# Mutating a nanobody against a tomato LOB domain protein

The target was a LOB domain-containing protein from Solanum subgen. Lycopersicon.

Target sequence: MNDAGARGKCATCKYQRKRCQENCPLAQFFPSNKFEDFQNVSRLYKVSTIIEMLNTVADNEKMAKMVETLILEAKIRSENPVYGSIAIQNKLKLQIEETMKEIDLVRKTTDYFKEL

Starting nanobody, numbered sequentially like the target: QVQLQESGGGLVQPGGSLRLSCAASGDTSSQNKVGWYRQAPGHQRELVAVKTITGDTTYTESVKGRFTISRDNARKMVYLQMNSLKPEDTAVYYCNAWIIIKDGGSDTLYQYWGQGTQVTVSS

All structures and binding effects described here were computed, and none were measured.

## Trial 1

Predicted affinity following the binder mutations Thr54Ile, Ile100Thr and Gln111Arg was lower, and the start remained the best design so far. Thr54 in CDR2 had made no steady contact. In CDR3, Ile100 had packed on target Ile51, while Gln111 had touched target Pro25 and hydrogen-bonded through its backbone to target Asn23. The variant could not be placed reliably, perhaps partly because polar threonine suited Ile51 poorly.

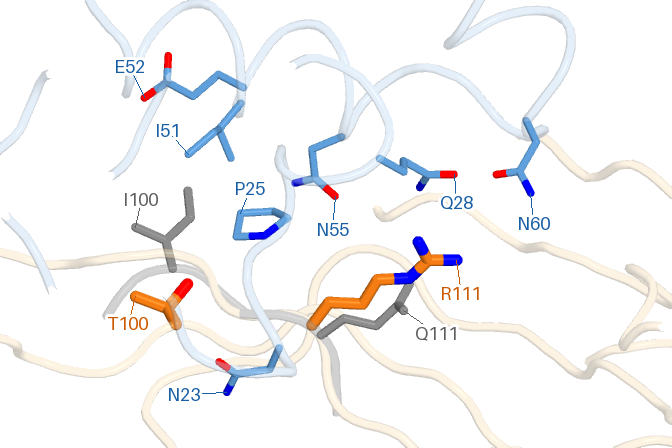
Gln111Arg and Ile100Thr near target Asn23, Pro25 and Ile51, with old side chains gray, new ones orange and target residues blue. The close-ups each come from a single predicted structure, whose polar contacts are dashed; a bond that most other predictions lack is treated as absent in the text.

## Trial 2

With Ile100Val, Asp107Lys and Tyr112Met, predicted binding weakened, and the mutations were dropped. Valine offered less hydrophobic surface to target Ile51. Asp107 had hydrogen-bonded through its backbone to target Lys18, so a lysine here may have brought like charges together. Tyr112 had only grazed target Met1 and Asn23. No dependable structure emerged to distinguish these effects.

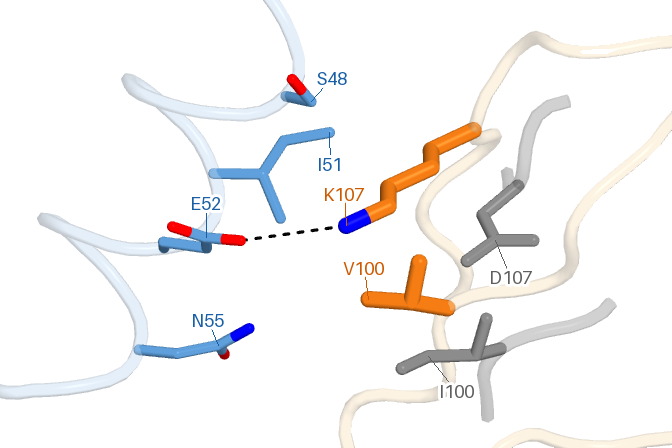
Asp107Lys and Ile100Val beside target Ser48, Ile51, Glu52 and Asn55.

## Trial 3

Modelled engagement of the target by the Thr58Val, Ser106Pro and Thr108Ile variant waned, so it was set aside. Thr58 had only brushed target Ala58, but Ser106 and Thr108 in CDR3 had both hydrogen-bonded to target Lys18. Both hydroxyls were removed, and proline would also restrict the loop. The pose became uncertain, leaving the cause open.

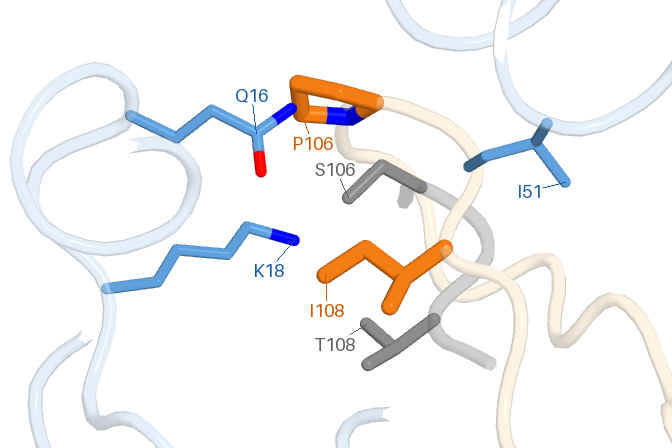
Ser106Pro and Thr108Ile near target Gln16, Lys18 and Ile51.

## Trial 4

Computed affinity following Ile100Tyr and Asp107Tyr was lower, and the start was retained. Aromatic rings replaced the side chain packed on target Ile51 and the acidic residue beside target Lys18. With no credible pose for the pair, the loss could not be assigned to either tyrosine.

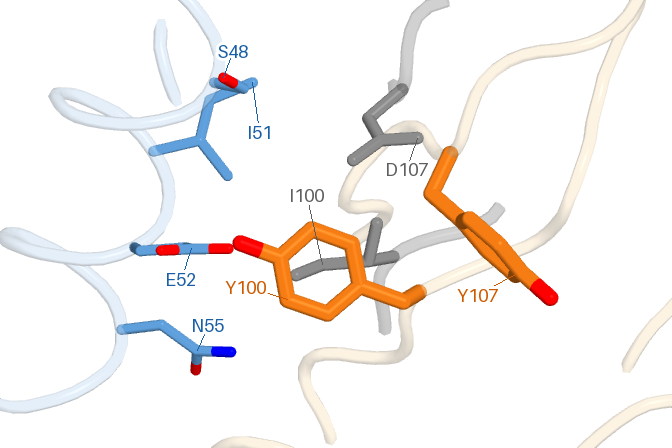
Asp107Tyr and Ile100Tyr in an overlay with target Ser48, Ile51, Glu52 and Asn55.

## Trial 5

With Thr52Glu, Ser106Glu and Tyr112Ile, modelled binding weakened, and none was kept. Thr52 in CDR2 had packed on target Thr56 and Ala58, where a helix gave way to a loop, and a long, charged side chain may have fitted poorly there. Glu106 could in principle have paired with target Lys18, and Tyr112 had been peripheral, but the complex was too uncertain to interpret.

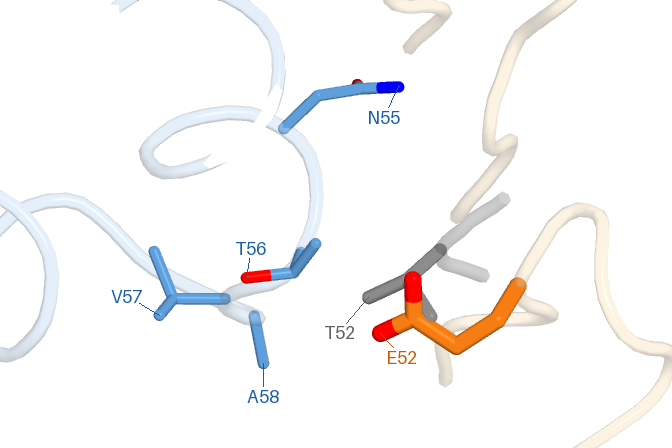
Thr52Glu beside target Asn55, Thr56, Val57 and Ala58.

## Trial 6

Predicted engagement by the Thr52Gln, Asp107Trp and Leu109Ile variant declined, leaving the start as the best design so far. Leu109 had packed against target Pro25 and Ile51, and isoleucine, which branches nearer the backbone, may have filled that space less well. The other mutations added bulk near target Thr56 and Lys18, respectively. No reliable pose was available to test these explanations.

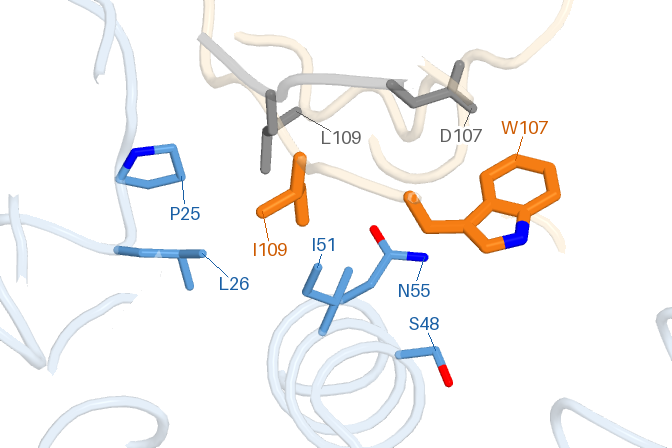
Leu109Ile and Asp107Trp near target Pro25, Leu26, Ser48 and Ile51.

## Trial 7

Predicted affinity following Asn32Asp, Ser106Ile and Gln111Ser was higher, and this variant became the best design so far. Ile106 packed on target Lys18 where serine had made a hydrogen bond, plausibly using the hydrocarbon portion of the lysine. Ser111 lost the packing on target Pro25 but kept the hydrogen bonds to target Asn23, which used the binder's backbone.

In CDR1, Asp32 gave up a faint contact with target Asn55, while binder Thr58 settled against target Ala58. No single mutation could be credited.

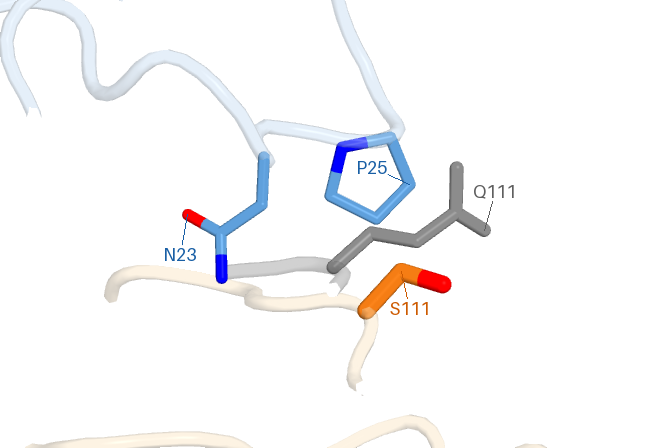
Gln111Ser beside target Asn23 and Pro25.

## Trial 8

With Asp32His, Lys33Glu and Ser111His, predicted binding weakened sharply, and the trial 7 design stood. Lys33 in CDR1 had packed on target Asn55 and hydrogen-bonded to the backbone of target Leu54 and Val57. A lysine amine suits the carbonyl oxygens exposed at a helix end, whereas glutamate cannot donate to them. That mismatch was a plausible cause, although the pose was unresolved and both histidines, one beside target Asn23, could have contributed.

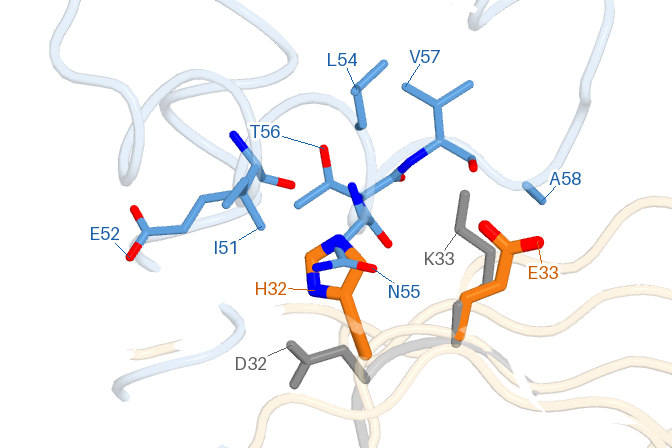
Lys33Glu and Asp32His in an overlay with target Leu54, Asn55 and Val57.

## Trial 9

Computed engagement by the Ile53Val variant fell, and the mutation was discarded. Ile53 in CDR2 had just reached target Phe113. The shorter valine packed on target Asn55 instead, while binder Tyr110 lost its packing on target Asn23. The contacts did not clearly explain the decline, but gaining one locally did not ensure a better interface overall.

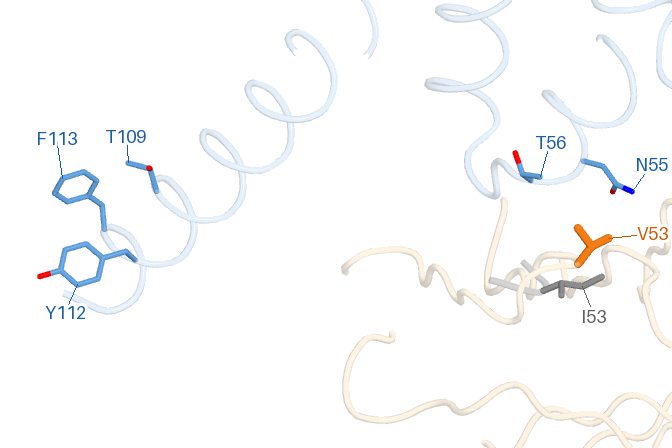
Ile53Val near target Asn55, Thr56 and Phe113.

## Trial 10

Modelled affinity following Ile106Phe and Tyr112Glu was about the same, so neither was adopted. Phe106 packed on target Gln16 in place of Lys18. Glu112 lost the tyrosine's marginal contact with target Asn23, and binder Tyr110 gained packing on target Met1. Both positions appeared tolerant, although opposing effects could have cancelled.

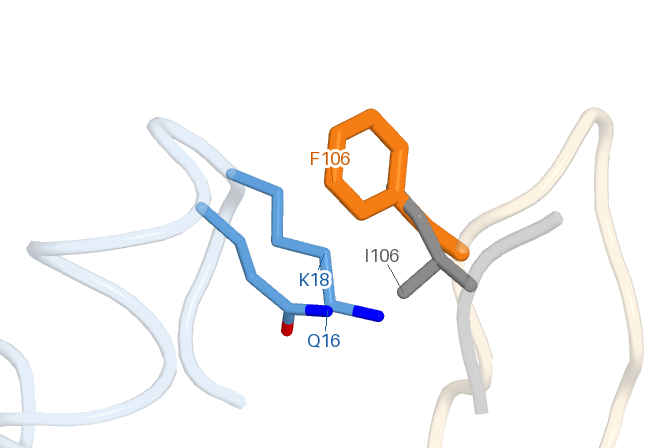
Ile106Phe beside target Gln16 and Lys18.

## Trial 11

With Thr108Ser, predicted binding improved, and the variant became the best design so far. Thr108 had packed on target Lys18, whereas serine, one methyl group smaller, touched it only lightly. The benefit belonged to this single mutation, yet no new contact explained it. Removing the branch may have eased crowding or let CDR3 settle more comfortably.

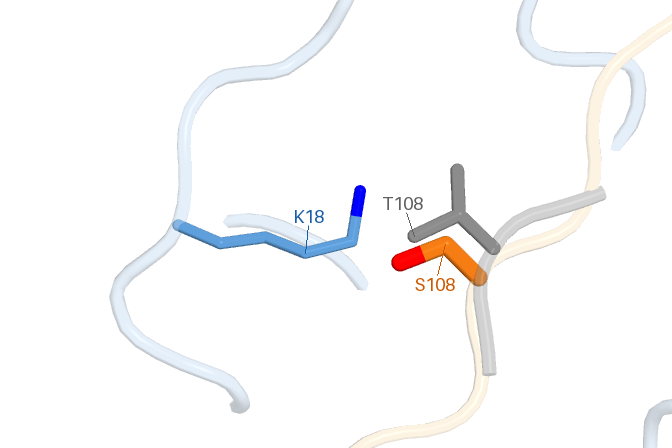
Thr108Ser beside target Lys18.

## Trial 12

Predicted engagement by the Lys33Tyr, Leu109Met and Tyr110Gln variant dropped steeply, and the trial 11 design was retained. The mutations removed the amine bonded to the backbone of target Leu54 and Val57, the leucine nestled against target Pro25, Leu26 and Ile51, and the ring lying on target Gln21 and Asn23. No trustworthy pose remained. As in trial 8, a large loss accompanied replacement of Lys33, without isolating its role.

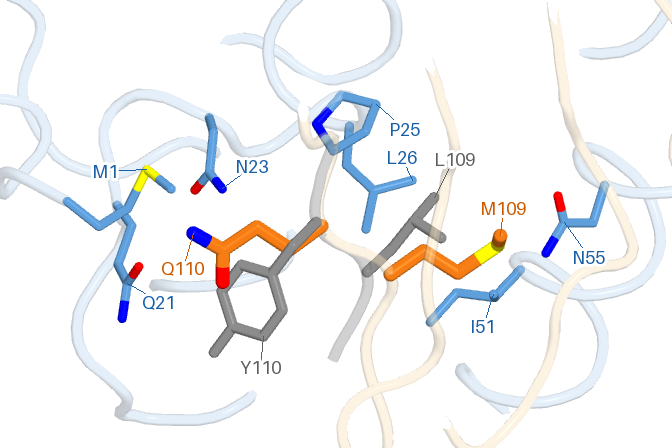
Leu109Met and Tyr110Gln in an overlay with target Gln21, Asn23, Pro25, Leu26 and Ile51.

## Trial 13

Computed affinity following Asp56Met was essentially unchanged, and aspartate was kept. This CDR2 residue had made no steady contact, and methionine only skimmed target Thr56. The added hydrophobic surface probably remained too exposed to help.

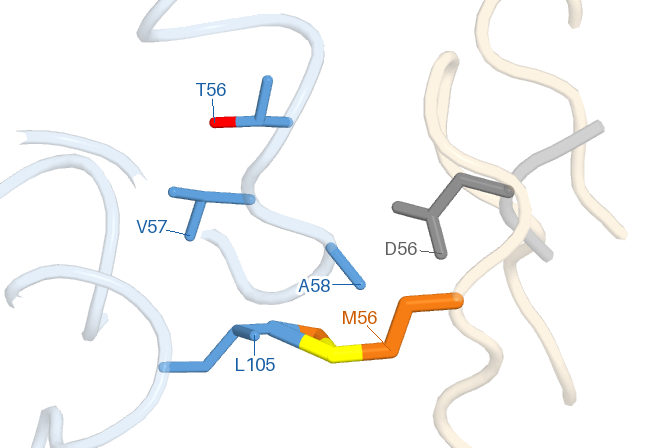
Asp56Met near target Thr56, Val57 and Ala58.

## Trial 14

With Val34Met and Ile100Tyr, modelled binding improved, and both were carried forward. Tyr100 packed on target Ile51 as isoleucine had, but presented a broader face. Position 34 made no steady contact before or after, yet its neighbors gained some: binder Asp32 packed on and hydrogen-bonded to target Asn55, and binder Lys33 reached target Met63.

Met34 may have acted indirectly on CDR1, so the credit could not be divided. Tyr100 was evidently compatible with this design, which cast suspicion on Asp107Tyr in trial 4, although the backgrounds differed.

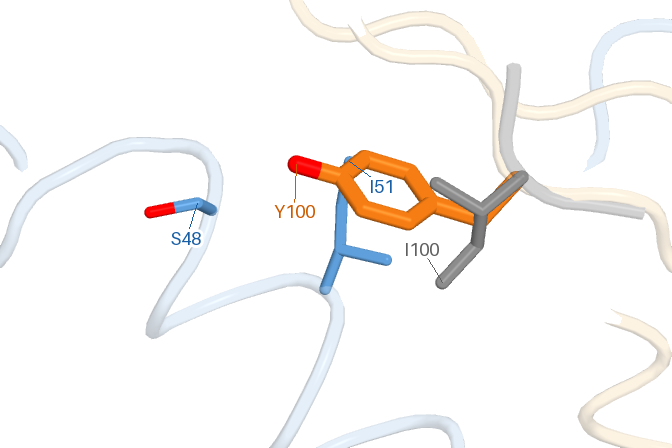
Ile100Tyr in an overlay with target Ser48 and Ile51.

## Trial 15

Predicted engagement by the Ile53Arg, Thr54Val and Thr58Ser variant intensified, making it the best design so far. Val54 packed on target Thr56, which threonine had only grazed, perhaps because a methyl suited that surface better than a hydroxyl. Ser58 retained packing on target Ala58 and Asp59 and added a hydrogen bond to the aspartate. Position 53 had no steady contact as either residue.

Elsewhere, binder Gln31, Trp98 and Tyr100 gained packing on target Glu52, Phe29 and Ser48, respectively, while the CDR1 contacts gained in trial 14 disappeared. The benefit could be assigned only to the three mutations together.

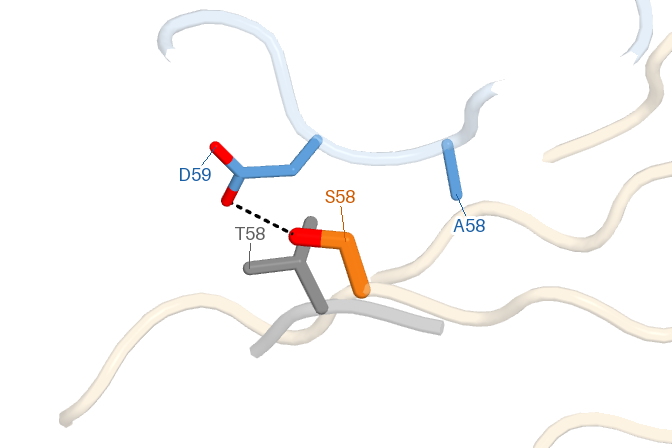
Thr58Ser beside target Ala58 and Asp59.

## Trial 16

Predicted affinity following Asp32Pro and Ser108Val was much lower, and both were rejected. Asp32 had lightly touched target Asn55, and Ser108 had grazed target Lys18 and Ile51. Proline may have distorted the backbone next to binder Lys33, while valine restored the branching removed in trial 11. Without a secure pose, both explanations remained tentative.

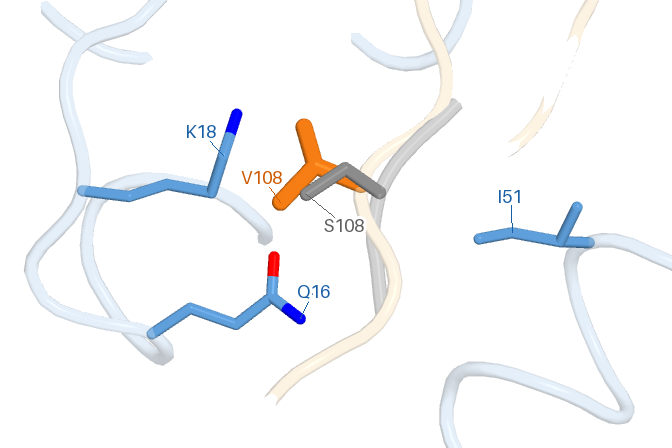
Ser108Val in an overlay with target Gln16, Lys18 and Ile51.

## The final design

The best design overall came from trial 15 and was predicted to bind far better than the start, with a confidently modelled interface. It carried Asn32Asp, Val34Met, Ile53Arg, Thr54Val, Thr58Ser, Ile100Tyr, Ser106Ile, Thr108Ser and Gln111Ser.

Final sequence: QVQLQESGGGLVQPGGSLRLSCAASGDTSSQDKMGWYRQAPGHQRELVAVKTRVGDTSYTESVKGRFTISRDNARKMVYLQMNSLKPEDTAVYYCNAWIYIKDGGIDSLYSYWGQGTQVTVSS

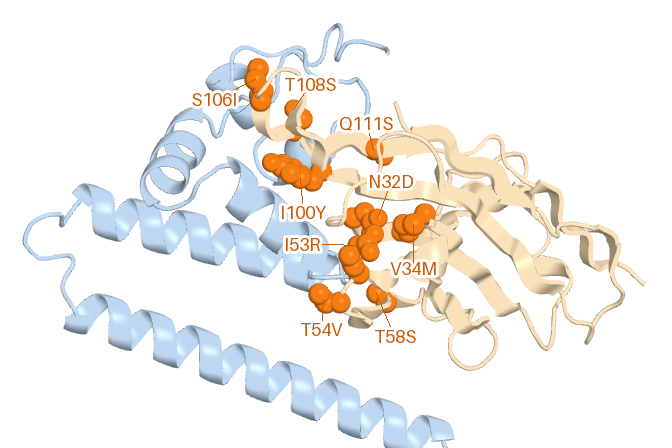
The final complex, with the target pale blue, the binder pale orange and the mutated side chains as orange spheres.

## What the target wanted from a binder

The predictions favored hydrophobic and aromatic CDR3 side chains against the target's helices: Trp98 on Pro25, Phe29 and Met63, Tyr100 on Ser48 and Ile51, and Leu109 on Pro25, Leu26 and Ile51. Alongside them, binder Ile106 covered target Gln16 and Lys18, and binder Tyr110 lay on target Gln21. Small serines suited binder positions 108 and 111.

Around target residues 54 to 59, the models favored binder Lys33 as a donor to the backbone, with compact CDR2 side chains nearby. Val50, Thr52 and Val54 supplied packing, and Ser58 hydrogen-bonded to target Asp59.

The predictions argued against replacing binder Lys33 or Leu109, lengthening Thr52, putting lysine or an aromatic ring at 107, branching at 108, or introducing proline at 32 or 106. Most of these cautions came from combined mutations and remained inferences. Only Thr108Ser, a predicted gain, Ile53Val, a predicted loss, and Asp56Met, predicted to be neutral, were tested alone.